The target is the bacterial ribonuclease VapC22: MKLLLDTHTLLWLVEGDAKLTERAADVVADSEAELFLSPASCWELGIKVGLGKIQLQEPLVDYLHDAVRLYELTVLPIGFAHVARVATLPHHHKDPFDRLLVAQALENGLTLLSGDKQLDAYGVARIW

The starting binder is an antibody Fv: VH: EVQLVESGAEVKKPGSSVKVSCKASGDTFSKYAISWVRQAPGQGLEWMGGILPFSGTANYAQKFQGRVTITADESTSTAYMELSSLRSEDTAVYYCARPPDNSESPILAAFKLDVWGQGTTVTVSS VL: QSALTQPASVSGSLGQSVTISCTGSSSDKLGLKYVSWYQQHPGKAPNLMIYDDTRASGVSNRFSGSKSGNTASLTISGLQAEDEADYYCSSPAVEPRIVFGGGTKLTVL

Predicted starting complex, target first:
Amino acid sequence: MKLLLDTHTLLWLVEGDAKLTERAADVVADSEAELFLSPASCWELGIKVGLGKIQLQEPLVDYLHDAVRLYELTVLPIGFAHVARVATLPHHHKDPFDRLLVAQALENGLTLLSGDKQLDAYGVARIW
Amino acid sequence: EVQLVESGAEVKKPGSSVKVSCKASGDTFSKYAISWVRQAPGQGLEWMGGILPFSGTANYAQKFQGRVTITADESTSTAYMELSSLRSEDTAVYYCARPPDNSESPILAAFKLDVWGQGTTVTVSS
Amino acid sequence: QSALTQPASVSGSLGQSVTISCTGSSSDKLGLKYVSWYQQHPGKAPNLMIYDDTRASGVSNRFSGSKSGNTASLTISGLQAEDEADYYCSSPAVEPRIVFGGGTKLTVL
Repeated sequence: MKLLLDTHTLLWLVEGDAKLTERAADVVADSEAELFLSPASCWELGIKVGLGKIQLQEPLVDYLHDAVRLYELTVLPIGFAHVARVATLPHHHKDPFDRLLVAQALENGLTLLSGDKQLDAYGVARIW
Repeated sequence: EVQLVESGAEVKKPGSSVKVSCKASGDTFSKYAISWVRQAPGQGLEWMGGILPFSGTANYAQKFQGRVTITADESTSTAYMELSSLRSEDTAVYYCARPPDNSESPILAAFKLDVWGQGTTVTVSS
Repeated sequence: QSALTQPASVSGSLGQSVTISCTGSSSDKLGLKYVSWYQQHPGKAPNLMIYDDTRASGVSNRFSGSKSGNTASLTISGLQAEDEADYYCSSPAVEPRIVFGGGTKLTVL
């Protein structure tokens, strides 16, 4: 199963947070799972760290390298097709990071691993 | 090098709670996760949960979710594990453990349990 | 939920070599990533011997770790009487976050 993480899911996975549901944990634990990380989530995390809304136990670059190594994450580049897809999405909400994740998931056939039920309005596959 | 000293042995009745302390030496308490591992008599090691004192973020094995609470006090360099609704099968030695000082990747180091407390025996009997 | 399988016991003669296995599930995402080995003498806390492929500080070079596929191995060469102990493997997992094997009792003959 090809899973695209949102920013909170990344944090909860890396830190073993109980907010990660049993279902989400089960799909991640499968050896056939392919886990994807968007630069959009990395950028959103960078903004939140810079604003003091999230504190990490090591510098952001090292945190991301360690997360990628531990869970074998594949960083999925943002291409023109993803950007073009965002322009055609319905305006269910205004969060630019969520809209880009939805576009990447739709274009690449990925399932979002996210607790955000509002993303269902886009018709994207989502597990939580 | 960091040392972990746990609180003394306890005898408890079923249905009660126990709170074990784990005091760390040195000045790296906040940097590294502390794990709690138990061992029933004649049995193997079982990870219960852990805490990162820096953020206060605790995590628990699903088996103990709802019965265990792990906390940290940075001012005293002490972690605590509280287990509630005790049963006879909770009779065990309870260890705290953490990575050594100067571990390079704090996230990855959390799995390197090099420094152990001496263990706290908790006996649950009527 | 992740699990690690170890033989219940192994034995070897003084001066010989012994290998203790630790097998993870082929369906587990993390597998045997960053496998650790712990030695425990009766009545004592566990002692970290190997983390991944690196010996812990002060551990004899008689102890070595290796991994192939879903099986990690601890090899103890030149067996000595004090090597008689329980040995546990451990690995990161998604649930629980840290998994221990069931343990292997090493008897030195």

Binder residues carry H: for the heavy chain or L: for the light chain, and unprefixed residues belong to the target. Numbering is sequential along each chain. All structures and outcomes are computed predictions, without experimental confirmation.

The site spans several helices and their adjoining loops. CDR-H3 lies against Val14, Tyr63, Asp66 and Leu70, while CDR-H2 covers the Gln55 to Gln57 loop. CDR-L1 meets the stretches around Ala29 and Tyr71, and CDR-L3 reaches Glu15 and Ala25. Each mutant is compared with the parent sequence, meaning the best design so far.

The first mutant combines H:Leu108Tyr in CDR-H3 with L:Ser27Tyr in CDR-L1. The leucine rests on Asp66 and Leu70, and the serine shares a backbone hydrogen bond with Ser31. The binder bearing both changes is predicted to underperform the parent sequence, so neither is kept. L:Tyr27 retains the backbone bond, and H:Tyr108 bonds to the backbones of Asp66 and Leu70, but H:Ile107 loses Gln57 and Glu58. The larger ring at H:108 may displace its neighbour, although the two changes cannot be judged separately.

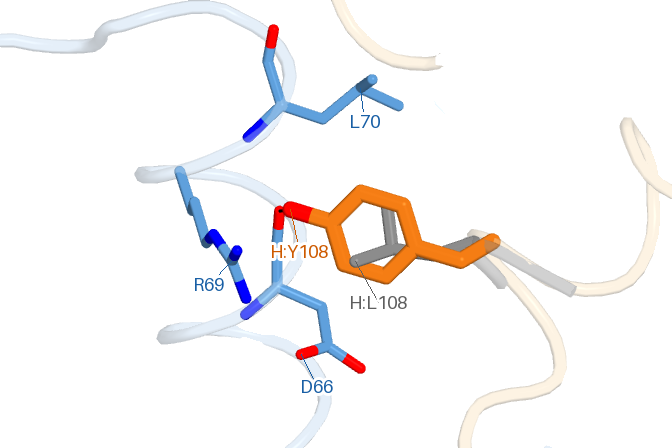
H:Leu108Tyr beside Asp66, Arg69 and Leu70, with the old side chain gray, the new one orange and target residues blue. Each close-up shows one of several predicted models, with close polar atoms joined by dashes; the text follows the consensus of the predictions, so the two can differ.

H:Ile107Gln replaces a CDR-H3 side chain that touches Val14, Gln57, Glu58, Tyr63 and Asp66. For this mutant, modelled binding is far worse, and the isoleucine stays. No reliable pose emerges, so new contacts cannot be described. A polar amide probably suits the nonpolar surfaces of Val14 and Tyr63 poorly.

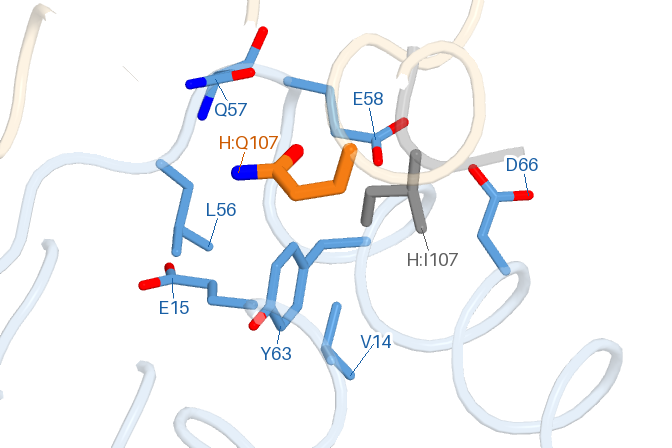
H:Ile107Gln among target residues including Val14, Gln57, Tyr63 and Asp66.

L:Glu95Met alters a CDR-L3 glutamate that has no consistent contact with the target. With methionine in place, the prediction is that the binder plausibly binds better, and this becomes the parent sequence. L:Met95 touches Ala25. Elsewhere, the H:Lys31 backbone bonds to Gln57, H:Thr57 meets Asp17, and H:Asn59 moves its hydrogen bond from the backbone of Glu15 to that of Gly16. The gain may come from added nonpolar contact, or from removing a negative charge near Glu22.

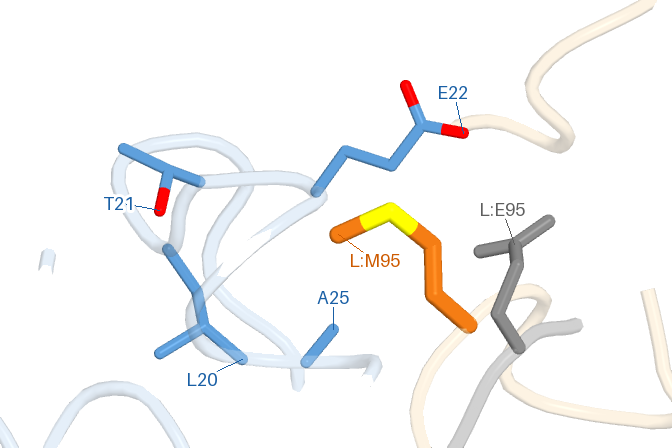
L:Glu95Met with target residues Leu20, Thr21, Glu22 and Ala25.

H:Ile107Met changes the isoleucine that now contacts Val14, Glu58 and Tyr63. This binder is predicted to perform like the parent sequence, which is retained. Methionine keeps Val14 and Tyr63 and reaches Asp66 and Ala67, suggesting that another hydrophobic side chain can cover the same patch.

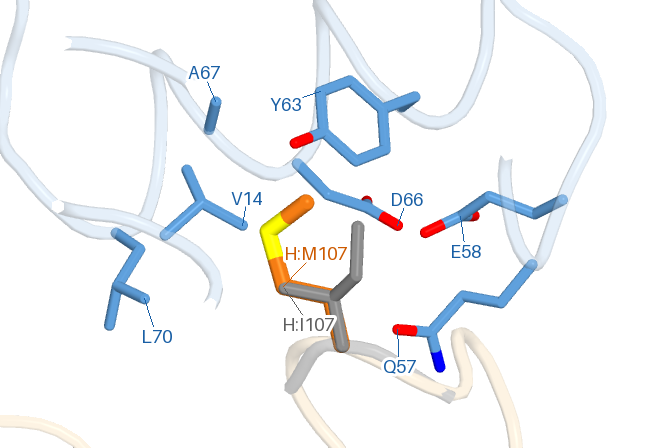
H:Ile107Met with target residues including Val14, Tyr63, Asp66 and Ala67.

H:Ile107Arg puts a positive charge where isoleucine meets Val14, Glu58 and Tyr63. For this mutant, computed binding is worse, and the change is dropped. Arginine still touches Val14 and Tyr63 and forms salt bridges with Glu15 and Glu58, but H:Pro106 loses Gln57 and Glu58. The salt bridges apparently fail to repay the cost of placing a charge against a hydrophobic patch and disturbing the loop.

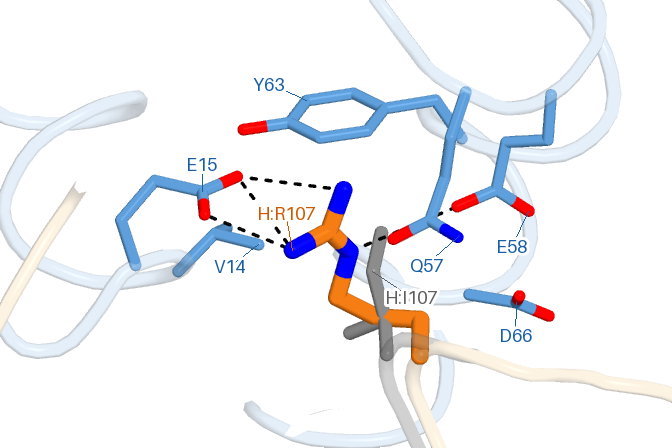
H:Ile107Arg with target residues including Val14, Glu15, Glu58 and Tyr63.

H:Ala58Lys lengthens a CDR-H2 residue that only grazes Gly16 and Ala18. With lysine in place, the binder is expected to bind about the same, so alanine stays. H:Lys58 makes a backbone-to-backbone hydrogen bond with Ala18, while H:Ile107 loses Glu58. The charged side chain itself finds no partner, which may explain the lack of benefit.

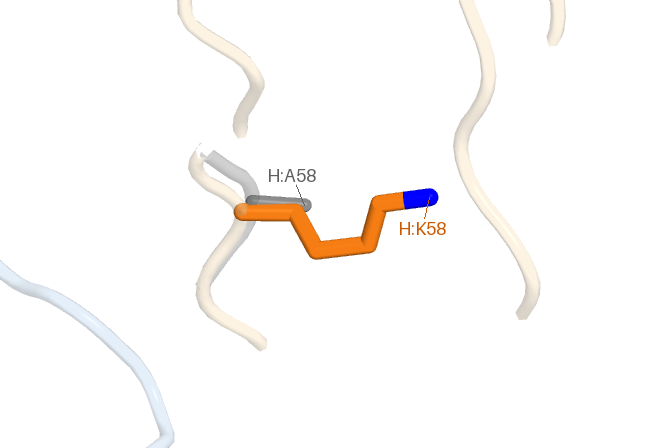
H:Ala58Lys, with no target residue near enough to be drawn.

The next mutant pairs H:Thr57Ile in CDR-H2 with L:Lys29Arg in CDR-L1. The threonine touches Asp17, while the lysine lies against Ala29 and Leu35 and bonds to the backbones of Ala29 and Ala33. The binder bearing both is predicted to outperform the parent sequence and replaces it. H:Ile57 adds contact with Glu15. L:Arg29 keeps the lysine's partners, bonds to the backbones of Val28 and Asp30, touches Ser31 and Tyr71, and forms a salt bridge with Glu72. Arginine can donate hydrogen bonds in several directions, which may suit the exposed carbonyls at a helix end. Neither change is tested alone, however, so the credit belongs to the pair.

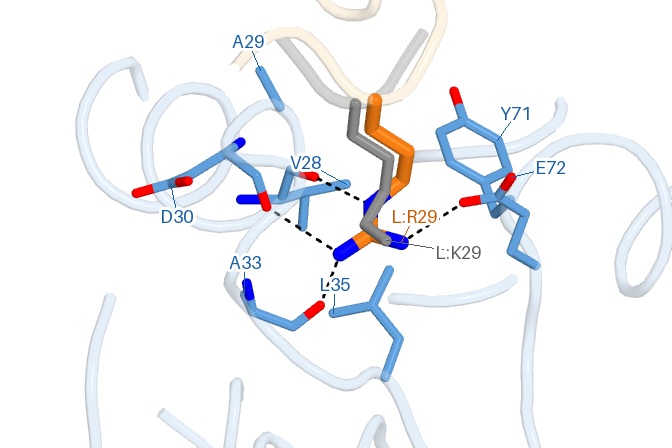
L:Lys29Arg with target residues including Val28, Ala29, Asp30, Ala33 and Glu72.

H:Ser105His replaces a CDR-H3 serine that hydrogen bonds to Asp66. For this mutant, modelled binding is essentially unchanged, and serine is retained. Histidine preserves the bond and also leans against Asp66, but that extra contact seems to add little.

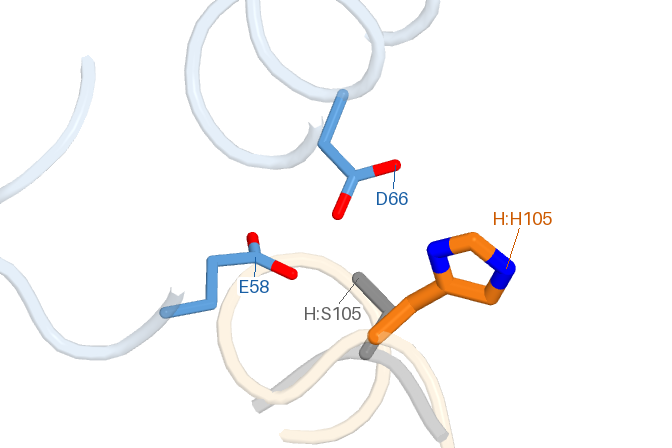
H:Ser105His beside target residues Glu58 and Asp66.

L:Pro96Asn changes a CDR-L3 proline that lacks a stable target contact. With asparagine in place, the binder is expected to bind better, and the change is carried forward. L:Asn96 bonds to the backbones of Val14 and Glu15 and touches Gly16. Its neighbour L:Met95 leaves Ala25 for Leu13, Gly16 and Asp17. Proline restricts the backbone, so replacing it may let the loop settle against the target.

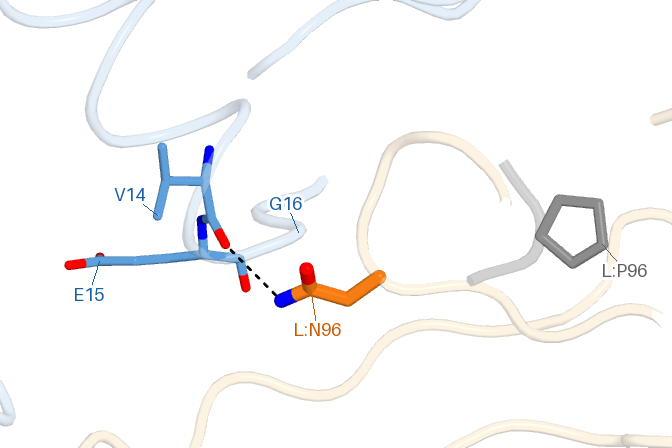
L:Pro96Asn near Val14, Glu15 and Gly16, with the old binder superimposed on the new pose.

H:Ser105Glu puts an acid in place of the serine bonded to Asp66. The resulting binder is predicted to match the parent sequence, which stands. Glutamate sits close to the like-charged Asp66 but forms a salt bridge with Arg69, and the two effects may cancel.

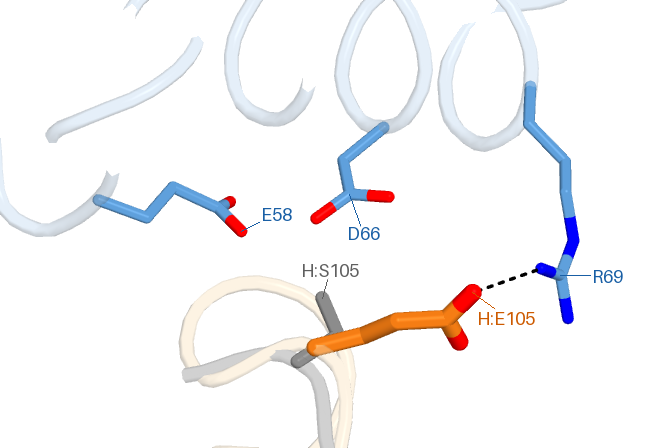
H:Ser105Glu with target residues Glu58, Asp66 and Arg69.

H:Phe54Trp enlarges the CDR-H2 ring that covers Gln55, Leu56 and Gln57. For this mutant, computed binding is about the same, so phenylalanine stays. Tryptophan touches only Gln57, and H:Leu52 shifts from Gln57 to Glu15. The contacts do not explain why the narrower coverage carries no clear cost.

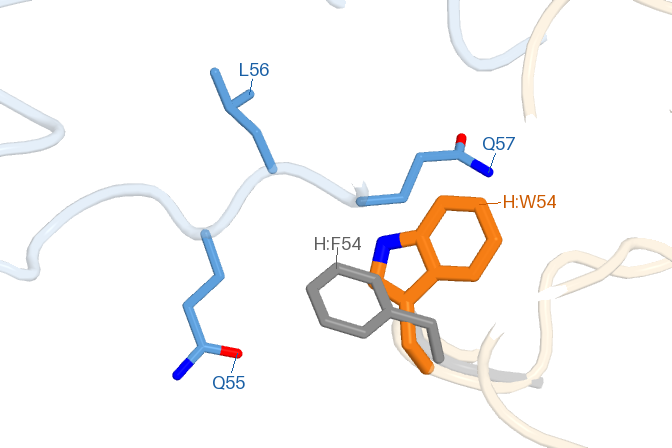
H:Phe54Trp beside target residues Gln55, Leu56 and Gln57.

H:Leu52Lys replaces the CDR-H2 leucine resting on Gln57. With lysine in place, the predicted binding is much as before, and the change is not adopted. Lysine bonds to the Val14 backbone and forms a salt bridge with Glu15. These gains may merely offset the lost packing and the cost of stripping water from a charge.

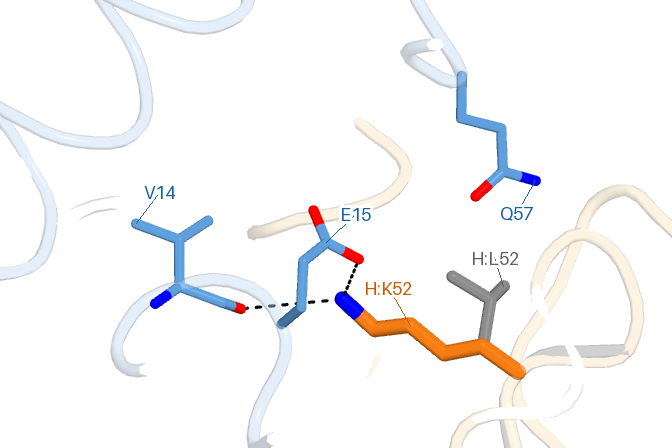
H:Leu52Lys with target residues Val14, Glu15 and Gln57.

L:Asn96Leu replaces the asparagine that bonds to the Val14 and Glu15 backbones and touches Gly16. The binder bearing it is predicted to perform like the parent sequence, so asparagine remains. Leucine lies against Val14 and Glu15 without those hydrogen bonds. The earlier gain here therefore probably reflects losing proline or filling the space more than any particular bond.

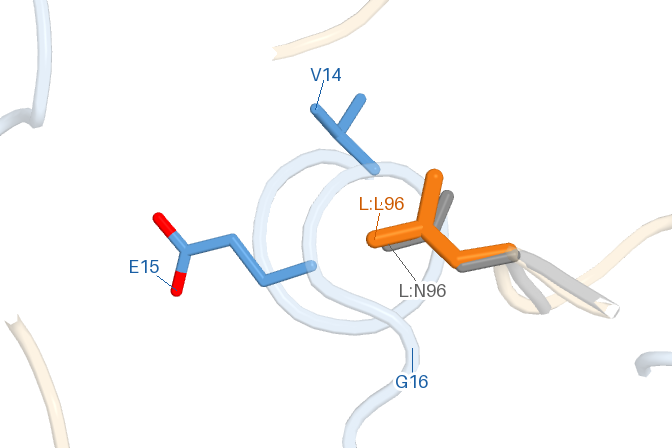
L:Asn96Leu with target residues Val14, Glu15 and Gly16.

H:Ile107Leu moves the branch point of a side chain now touching Val14, Gln57, Tyr63 and Asp66. For this mutant, modelled binding is about the same, and isoleucine is kept. Leucine holds all those contacts except Asp66, which fits the idea that hydrophobic character matters more here than exact shape.

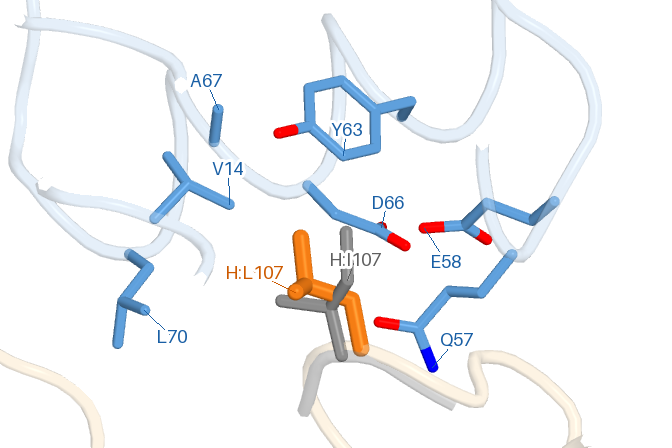
H:Ile107Leu with target residues including Val14, Gln57, Tyr63 and Asp66.

The best design overall carries H:Thr57Ile, L:Lys29Arg, L:Glu95Met and L:Pro96Asn: VH: EVQLVESGAEVKKPGSSVKVSCKASGDTFSKYAISWVRQAPGQGLEWMGGILPFSGIANYAQKFQGRVTITADESTSTAYMELSSLRSEDTAVYYCARPPDNSESPILAAFKLDVWGQGTTVTVSS VL: QSALTQPASVSGSLGQSVTISCTGSSSDRLGLKYVSWYQQHPGKAPNLMIYDDTRASGVSNRFSGSKSGNTASLTISGLQAEDEADYYCSSPAVMNRIVFGGGTKLTVL

It is predicted to bind far better than the starting binder, and its interface is modelled with confidence.

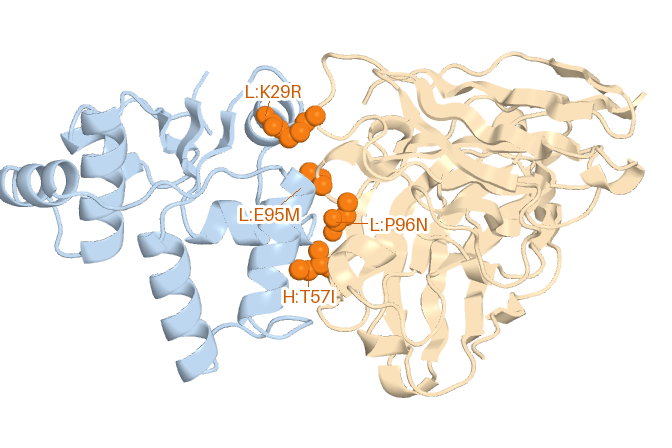
The final complex, with the target pale blue, the binder pale orange and side chains that differ from the start as orange spheres.

Against this target, the predictions favor a hydrophobic side chain at H:107 to cover Val14 and Tyr63. Isoleucine, leucine and methionine all serve, whereas arginine and especially glutamine are to be avoided. H:Leu108, H:Phe111, L:Leu30 and L:Tyr34 gather around Leu70, and introducing tyrosines at H:108 and L:27 together is disfavored.

The predicted gains lie around that core. They favor methionine over glutamate at L:95, asparagine or leucine over proline at L:96, and arginine at L:29, bonding to the target backbone around Ala29, together with isoleucine at H:57. Positions H:52, H:54, H:58 and H:105 tolerate the changes tried without benefiting, so an added salt bridge or hydrogen bond is not by itself a reason to expect tighter binding.